Mutating a minibinder against Clostridium flagellar assembly protein H

The target is flagellar assembly protein H from Clostridium: MLSSYKVIKNHSVIEKGKKEINTEYVIEKNEEIEELEEKKAKSFMESYEALARAILENARRQRDEILVSAHSDAQRIEQEAYEKGYSEGEMSGREEGIAKANTYYEEVKDRTEKECEVLKKNAEKILYSAKQEYIKYMKEKQEDIKSLIISITESILKREIKDKDGITSMVLDAMETVEKSKTIIVRCNSVYIEDLKEKLEVWKNRSVFRGEVFVVPDDNLEEGNAEIQRENGKIVVSVTEAIKKVKEIIETS

The starting minibinder is: GAEEELREKVDEALNLDTSPHQEAFAESVQRAERRGERGIRRGDRRAREQLREAIEEAQEEQVDAIEEEALRLLEEVEEAIAPLVKELAITVES

Co-folded model of the target and the binder:
């Protein structure tokens, strides 16, 4: 039974983003591969997050310092201009001070708007860079992902061979196609004989099969292999050949 | 057949389409930018920090979503292997 296996890759390396991914299948190679992939993914995401944060923090700090200073300067200039114009004796000084303050305010307002646009453009560059780096990372990881899938395939099939239920289940599935035969000889490695006899007796009692079934040990057959011989041919069951074909399918994808 | 299903699932896992996750990240950043711009115009001194926090959260959400999808795709590949093994393991000869 494939139980939960965890893709522990990208186990959250940012302090807030820890994540644990659970799967129902656990295989020993898979656990080792999951740990390696998690470490690589954590390193990538840590670098990406650090770069984005550093760029954004610098832009924010620069903008905030300028805006606050400019607003403070505008208020100070306006106040000084009011005070100076009034003490120098007339409305002419006050009007000049107000004009200077308004001019300064408009200049700061224009700079603030331009800096907001720069901040927006910088954020857009962050988005683009993050996308390109991720695409590049995923392309580099495709061969690792293929190797992981192949390793999972091998682990599953080795478990099917080691667990007698795997090969005998496949023999039982093949028996569904022979219900019209008179005599069936099932050959398999001696390690499966007792389990297979028991299951085939259950199958014979539940099926419409009316003939004879003989289970014969054949140690020339490797573990994971069996043969079902019938009047008009044979059915070959081979887990080893199946895994070879599955690997070829994966490698040509 | 089972072979076609396995090829499809392997192709999906090898060529994980991150476009939806990248679009979601971009939408989150755009919303954060608009909020930051409004904060700047109001003189909100926290606008910079809020923008930084929003981008960090969007990055976490992107990473989590991609990891979850990758895990799901690997589980689908594993599920596709079993029926193909049964099909390929059984050969009828005359």
């Amino acid at each position: 039974m494939l139980s939960s296996y965890k893709v522990i890759k990208n186990h959250s390396v940012i302090e807030k983003g820890k994540k644990e991914i659970n799967t129902e299948y656990v295989i020993e190679k898979n656990e080792e591969i999951e740990e390696l992939e998690e470490k690589k993914a954590k390193s990538f995401m840590e670098s990406y997050e650090a770069l984005a944060r550093a760029i954004l923090e610098n832009a924010r700090r620069q903008r905030d310092e300028i805006l606050v200073s400019a607003h403070s300067d505008a208020q100070r200039i306006e106040q000084e201009a009011y005070e100076k114009g009034y003490s120098e004796g007339e409305m002419s000084g006050r009007e000049e001070g107000i004009a200077k303050a308004n001019t300064y305010y408009e200049e700061v307002k224009d700079r603030t708007e331009k800096e907001c646009e720069v901040l927006k453009k910088n954020a857009e560059k962050i988005l683009y860079s993050a996308k390109q780096e991720y695409i590049k990372y995923m392309k580099e990881k495709q061969e690792d992902i293929k190797s992981l899938i192949i390793s999972i395939t091998e682990s599953i099939l080795k478990r099917e061979i080691k667990d007698k239920d795997g090969i005998t289940s496949m023999v039982l599935d093949a028996m569904e196609t022979v219900e019209k035969s008179k005599t069936i000889i099932v050959r398999c490695n001696s390690v499966y004989i007792e389990d297979l006899k028991e299951k085939l007796e259950v199958w014979k009692n539940r099926s419409v099969f009316r003939g004879e079934v003989f289970v014969v040990p054949d140690d020339n057959l490797e573990e994971g292999n069996a043969e079902i011989q019938r009047e008009n041919g044979k059915i070959v069951v081979s887990v080893t050949e199946a895994i070879k074909k599955v690997k070829e399918i994966i490698e040509t994808s | 057949g089972a072979e076609e299903e396995l090829r499809e699932k392997v192709d999906e896992a090898l060529n994980l389409d991150t476009s939806p996750h990248q679009e979601a990240f971009a939408e989150s950043v755009q919303r954060a930018e608009r909020r930051g711009e409004r904060g700047i115009r109001r003189g909100d001194r926290r606008a910079r920090e809020q923008l930084r926090e929003a981008i960090e959260e969007a990055q976490e959400e992107q990473v989590d979503a991609i990891e979850e999808e990758a895990l799901r795709l690997l589980e689908e590949v594993e599920e596709a292997i079993a029926p193909l093994v049964k099909e390929l393991a059984i050969t009828v000869e005359s």

All structures and binding changes here come from a computational model, not from measurement.

1. E37V with L51F gives a predicted gain and becomes the working design. In binder helix 2, Glu37 sits near the like charge of target Glu113, whereas Val37 rests against target Cys116 and Lys120. In helix 3, position 51 trades target Arg60 for Leu56 and Leu119. Less repulsion and more hydrophobic contact are both plausible reasons, though neither mutation is tested alone.

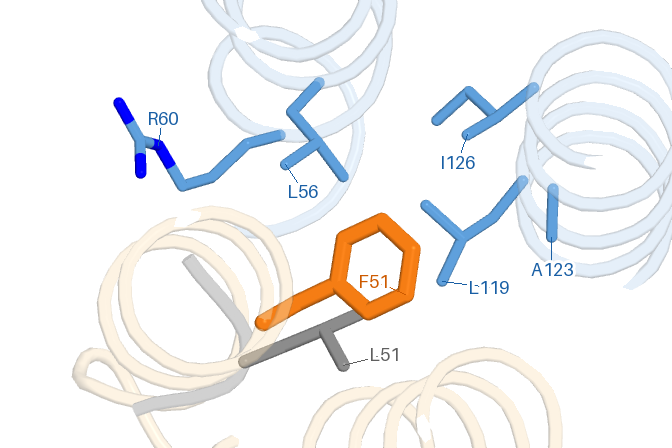
L51F near target Leu56, Arg60 and Leu119, with the old side chain gray, the new one orange and target residues blue. Here and below, any dashes link polar atoms that lie close in one sampled model; the text counts only contacts that most of the models share.

2. L6F with Q59M is predicted to diminish binding sharply, so both are dropped. Phe6 in helix 1 keeps leucine's contact with target Ile249 and adds Ile250. However, Gln59 in helix 3 lies against target Tyr48 and Glu49, and Met59 finds no stable partner. The binder shifts, losing contacts at its own Val10, Leu14 and Leu16.

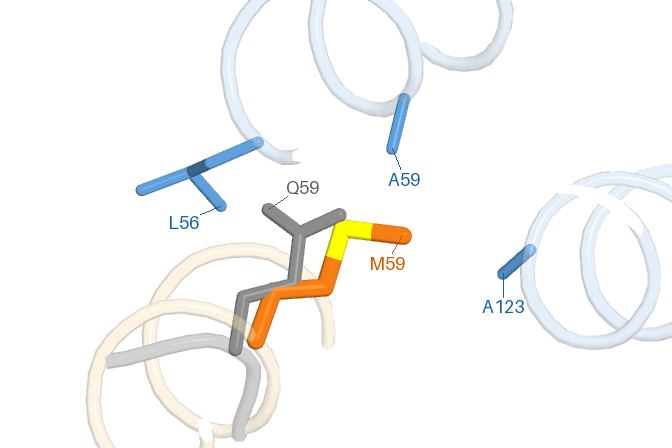
Q59M with target Leu56, Ala59 and Ala123, the old binder overlaid on the new pose.

3. R7K with E93I leaves predicted binding about level and is not kept. Lys7 in helix 1 still meets target Ile249 but lacks arginine's hydrogen bond to target Thr252. On the binder's strand, Ile93 gives up the salt bridge to target Lys234 and the contact with Val236. Its backbone hydrogen bond to Lys234 survives, which may matter more.

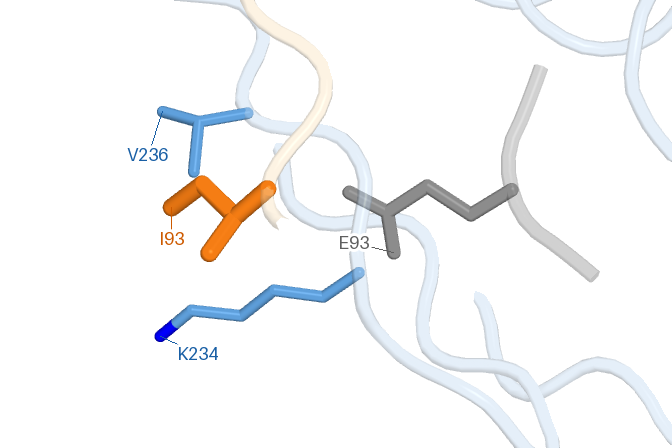
E93I beside target Lys234 and Val236.

4. Q59V alone produces a large predicted loss and is discarded. Valine only grazes target Tyr48, where glutamine contacts both Tyr48 and Glu49. The pose moves, and binder Leu14 loses its backbone hydrogen bond to target Gln142. Together with mutant 2, this suggests that the long, polar glutamine steadies this pose in a way neither hydrophobic replacement does.

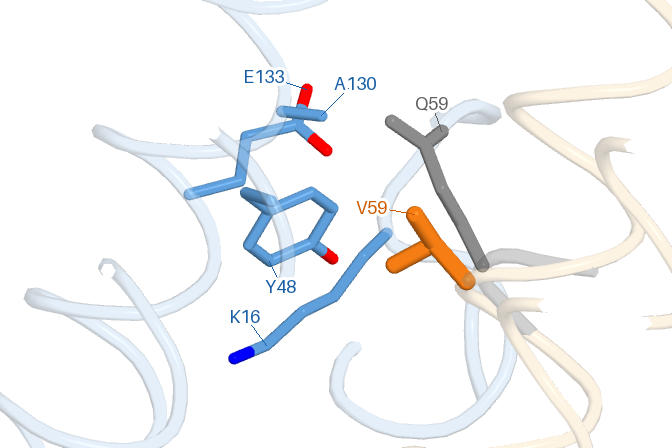
Q59V with target Tyr48, Ala130 and Glu133.

5. R7K with F51Q is predicted to be harmless, but brings no gain and is left out. Lys7 again lacks the bond to target Thr252. Gln51 keeps target Leu119 and loses Leu56, while a shift brings binder Ile40 against target Thr112, Glu115 and Leu119. The ring at 51 therefore seems dispensable, perhaps because these contacts compensate.

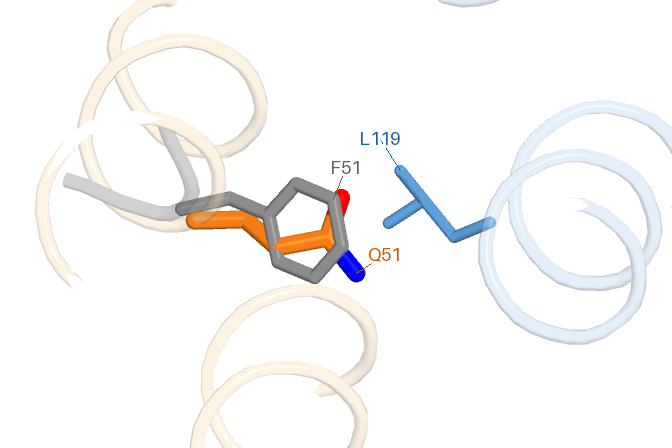
F51Q next to target Leu119.

6. L16P is predicted to boost binding and joins the working design. In the loop between binder helices 1 and 2, either residue touches target Met138. The pose adjusts so that binder Leu14 leans on target Gln142, and binder Ile40 on target Glu115 and Leu119. Proline restricts the backbone and may hold the loop in a useful shape. The Ile40 contacts alone are an unlikely explanation, since they also appear in mutants 3 and 5.

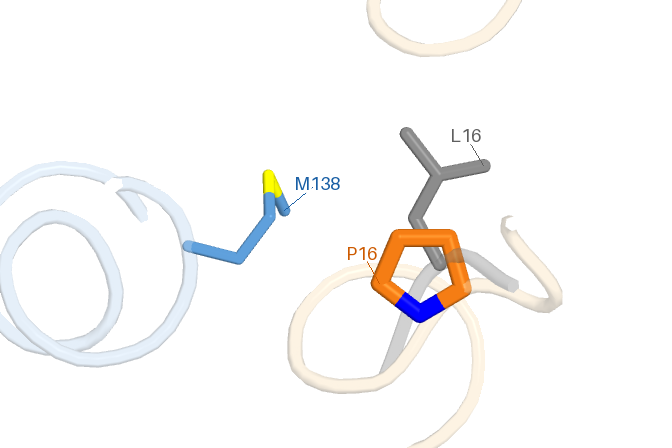
L16P beside target Met138.

7. With E33W and I81F, the design is far less likely to bind, by the model, and neither is retained. Binder Glu33 in helix 2 lies along target Leu119, Lys120 and Ala123, while Ile81 in helix 3 fits against target Ile156 and Val246. The mutant cannot be placed reliably, so crowding by the larger rings is only a guess.

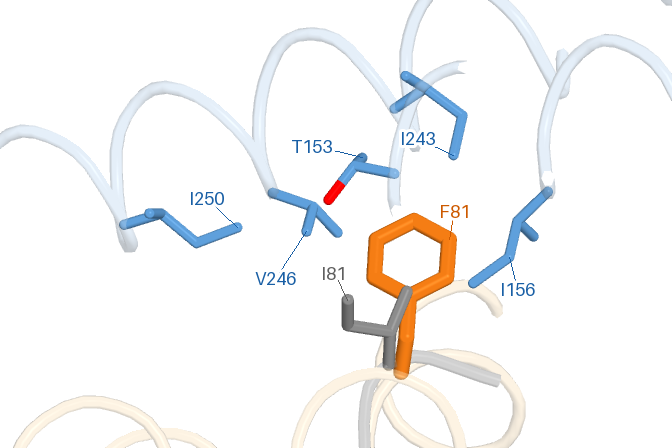
I81F overlaid on the earlier pose, among target Thr153, Ile156 and Val246.

8. Q30K is predicted to be neutral, and Gln30 stays. Neither side chain at this helix 2 position makes lasting contact with the target, so the added charge presumably has little to act on.

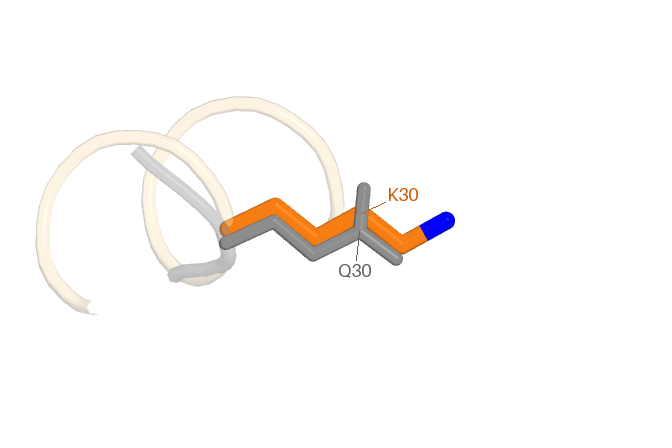
Q30K, with no target residue near enough to draw.

9. E78D with E93D makes no real difference to predicted binding and is set aside. Both mutations keep the charge but shorten the reach. Asp78 in helix 3 retains target Ile152 and loses Ile156, while Asp93 loses target Val236 but keeps the backbone bond to Lys234. The extra length appears unnecessary.

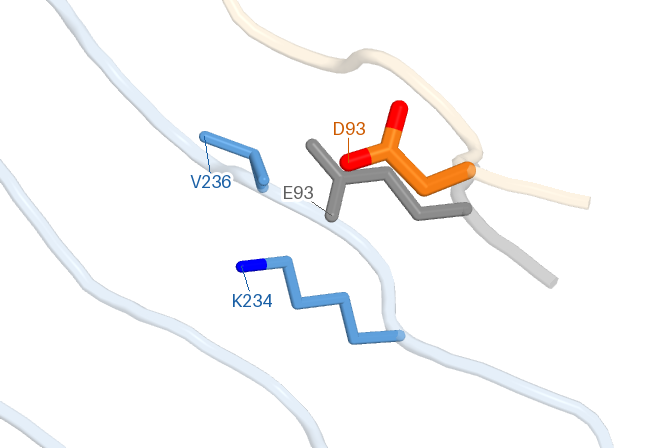
E93D alongside target Lys234 and Val236.

10. L14H with I66E is predicted to be very harmful and is rejected. Leu14, at the end of binder helix 1, nestles among target Gln142, Ile145 and Lys146, and Ile66 in helix 3 rests on target Tyr134. No dependable pose emerges for the mutant. Burying polar groups is costly, so either substitution could be responsible.

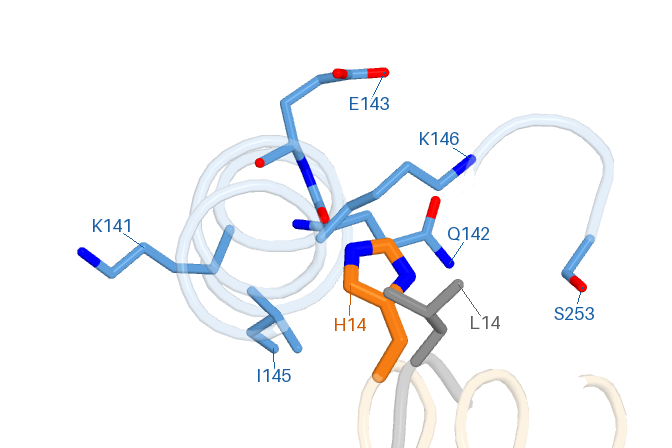
L14H overlaid on the earlier pose, near target Gln142, Ile145 and Lys146.

11. The mutant with V77W and I81Y is expected to be a much weaker binder, so the working design stands. Both helix 3 positions actually add contacts: Trp77 reaches target Ile152 as well as Ile149, and Tyr81 trades target Val246 for those two residues and a hydrogen bond to Thr153. But the pose shifts, and binder Phe25, Ile40 and Ile66 lose target Ala130, Leu119 and Tyr134, respectively. Local bulk seems to spoil the fit elsewhere.

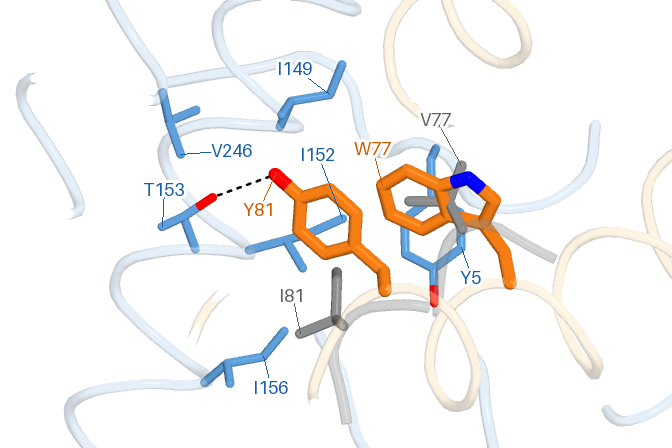
V77W and I81Y with target Ile149, Ile152, Thr153 and Ile156.

12. Q30I with V85I yields neither a predicted gain nor a loss and is not adopted. Ile30 merely brushes target Leu127. In helix 3, Ile85 keeps valine's contact with target Ile243 and adds Ile156, while binder Phe25 slips off target Leu127 as the pose moves. These changes may cancel out.

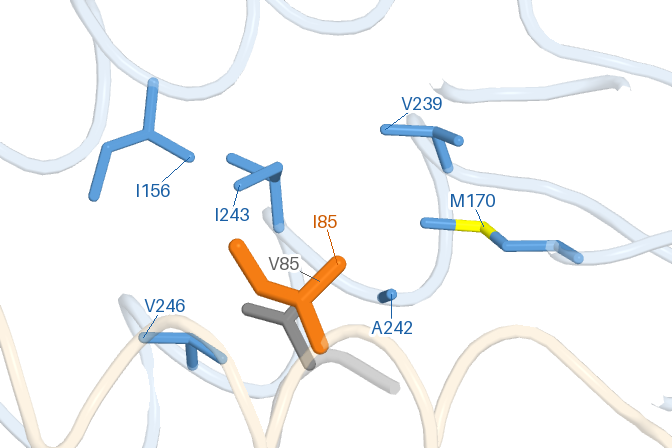
V85I among target Ile156, Ala242 and Ile243.

13. D11Q with T18P is predicted to be helpful, and both enter the working design. Gln11 in helix 1 lightly touches target Ser253, where Asp11 has no consistent partner. Pro18 keeps threonine's contact with target Tyr134, and binder His21 now joins it, although binder Asn15 loses its hydrogen bond to target Gln142. Proline often suits the first turn of a helix and may settle helix 2, but its effect cannot be separated from that of removing the charge at 11.

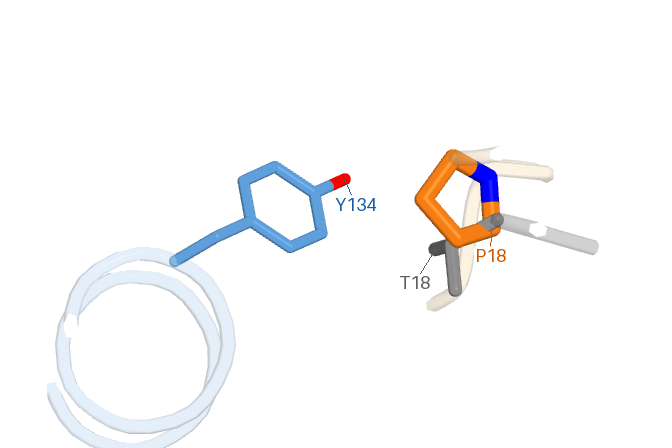
T18P beside target Tyr134.

14. V29F brings a predicted loss, so valine stays. In helix 2, Val29 contacts target Ala123 and Leu127, and phenylalanine adds Ile126. Meanwhile binder Phe25 loses that same Ile126, and binder Glu33 and Phe51 both lose target Leu119. The ring probably gains its contact at its neighbors' expense.

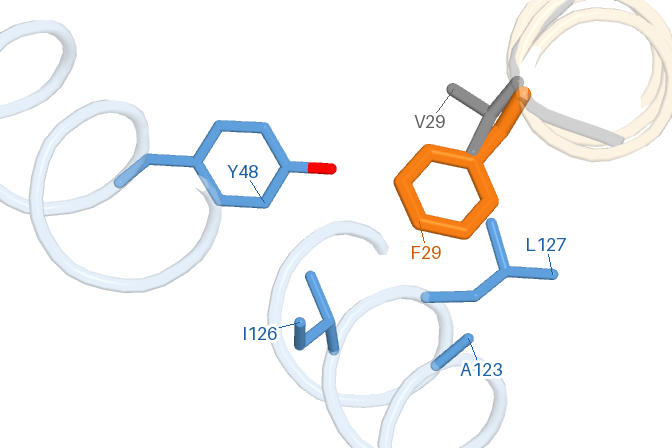
V29F with target Ala123, Ile126 and Leu127.

15. Predicted binding is essentially unchanged by E5D with E93R, and neither is carried forward. Position 5 in helix 1 has no regular target partner in either form. Arg93 replaces the salt bridge to target Lys234 with a like-charge pairing, yet the backbone bond persists. As with isoleucine and aspartate here, strand pairing appears to outweigh side-chain identity.

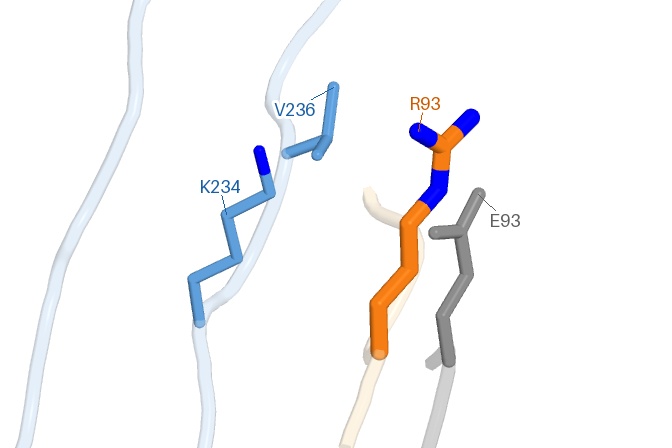
E93R next to target Lys234 and Val236.

16. H21Y with F25E is predicted to diminish binding and is dropped. In helix 2, Tyr21 fails to keep histidine's contact with target Tyr134. Phe25 covers target Ile126, Leu127 and Ala130, whereas Glu25 only skims the latter two. A carboxylate is probably a poor match for that nonpolar patch, though either mutation may contribute.

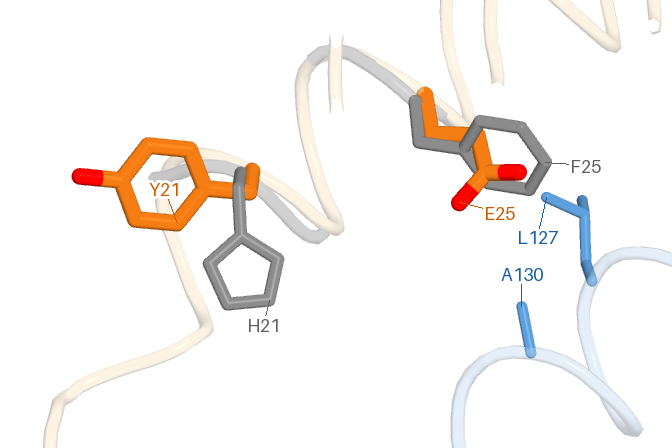
H21Y and F25E with target Leu127 and Ala130.

The best design is mutant 13, which carries D11Q, L16P, T18P, E37V and L51F. It has a confidently modelled interface and is expected to be a much stronger binder than the start: GAEEELREKVQEALNPDPSPHQEAFAESVQRAERRGVRGIRRGDRRAREQFREAIEEAQEEQVDAIEEEALRLLEEVEEAIAPLVKELAITVES

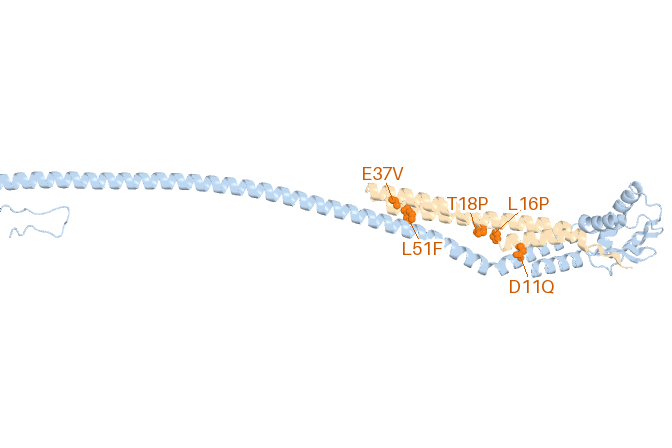
The final complex, with the target pale blue, the binder pale orange and the mutated side chains as orange spheres.

Against this target, the predictions favor well-fitted hydrophobic side chains along the binder's helices. Leu14 serves target Ile145, Phe25 and Val29 cover the patch around target Leu127, and Ile66 meets target Tyr134. Val77 and Ile81 provide modest aliphatic bulk against target Ile149, Ile156 and Val246. Proline at 16 is favored on its own, while Val37 with Phe51, and Gln11 with Pro18, are supported only as pairs. Gln59 is worth keeping, although it has no steady contact in the final model. The terminal strand pairs its backbone with target Lys234 and Val236, and tolerates varied side chains at 93.

The predictions argue against an aromatic ring at 29 and, on the evidence of double mutants, against large rings at 33, 77 and 81 or polar replacements at 14, 25 and 66. A bigger side chain that adds contacts locally can still lower predicted binding when the rest of the interface loses its fit.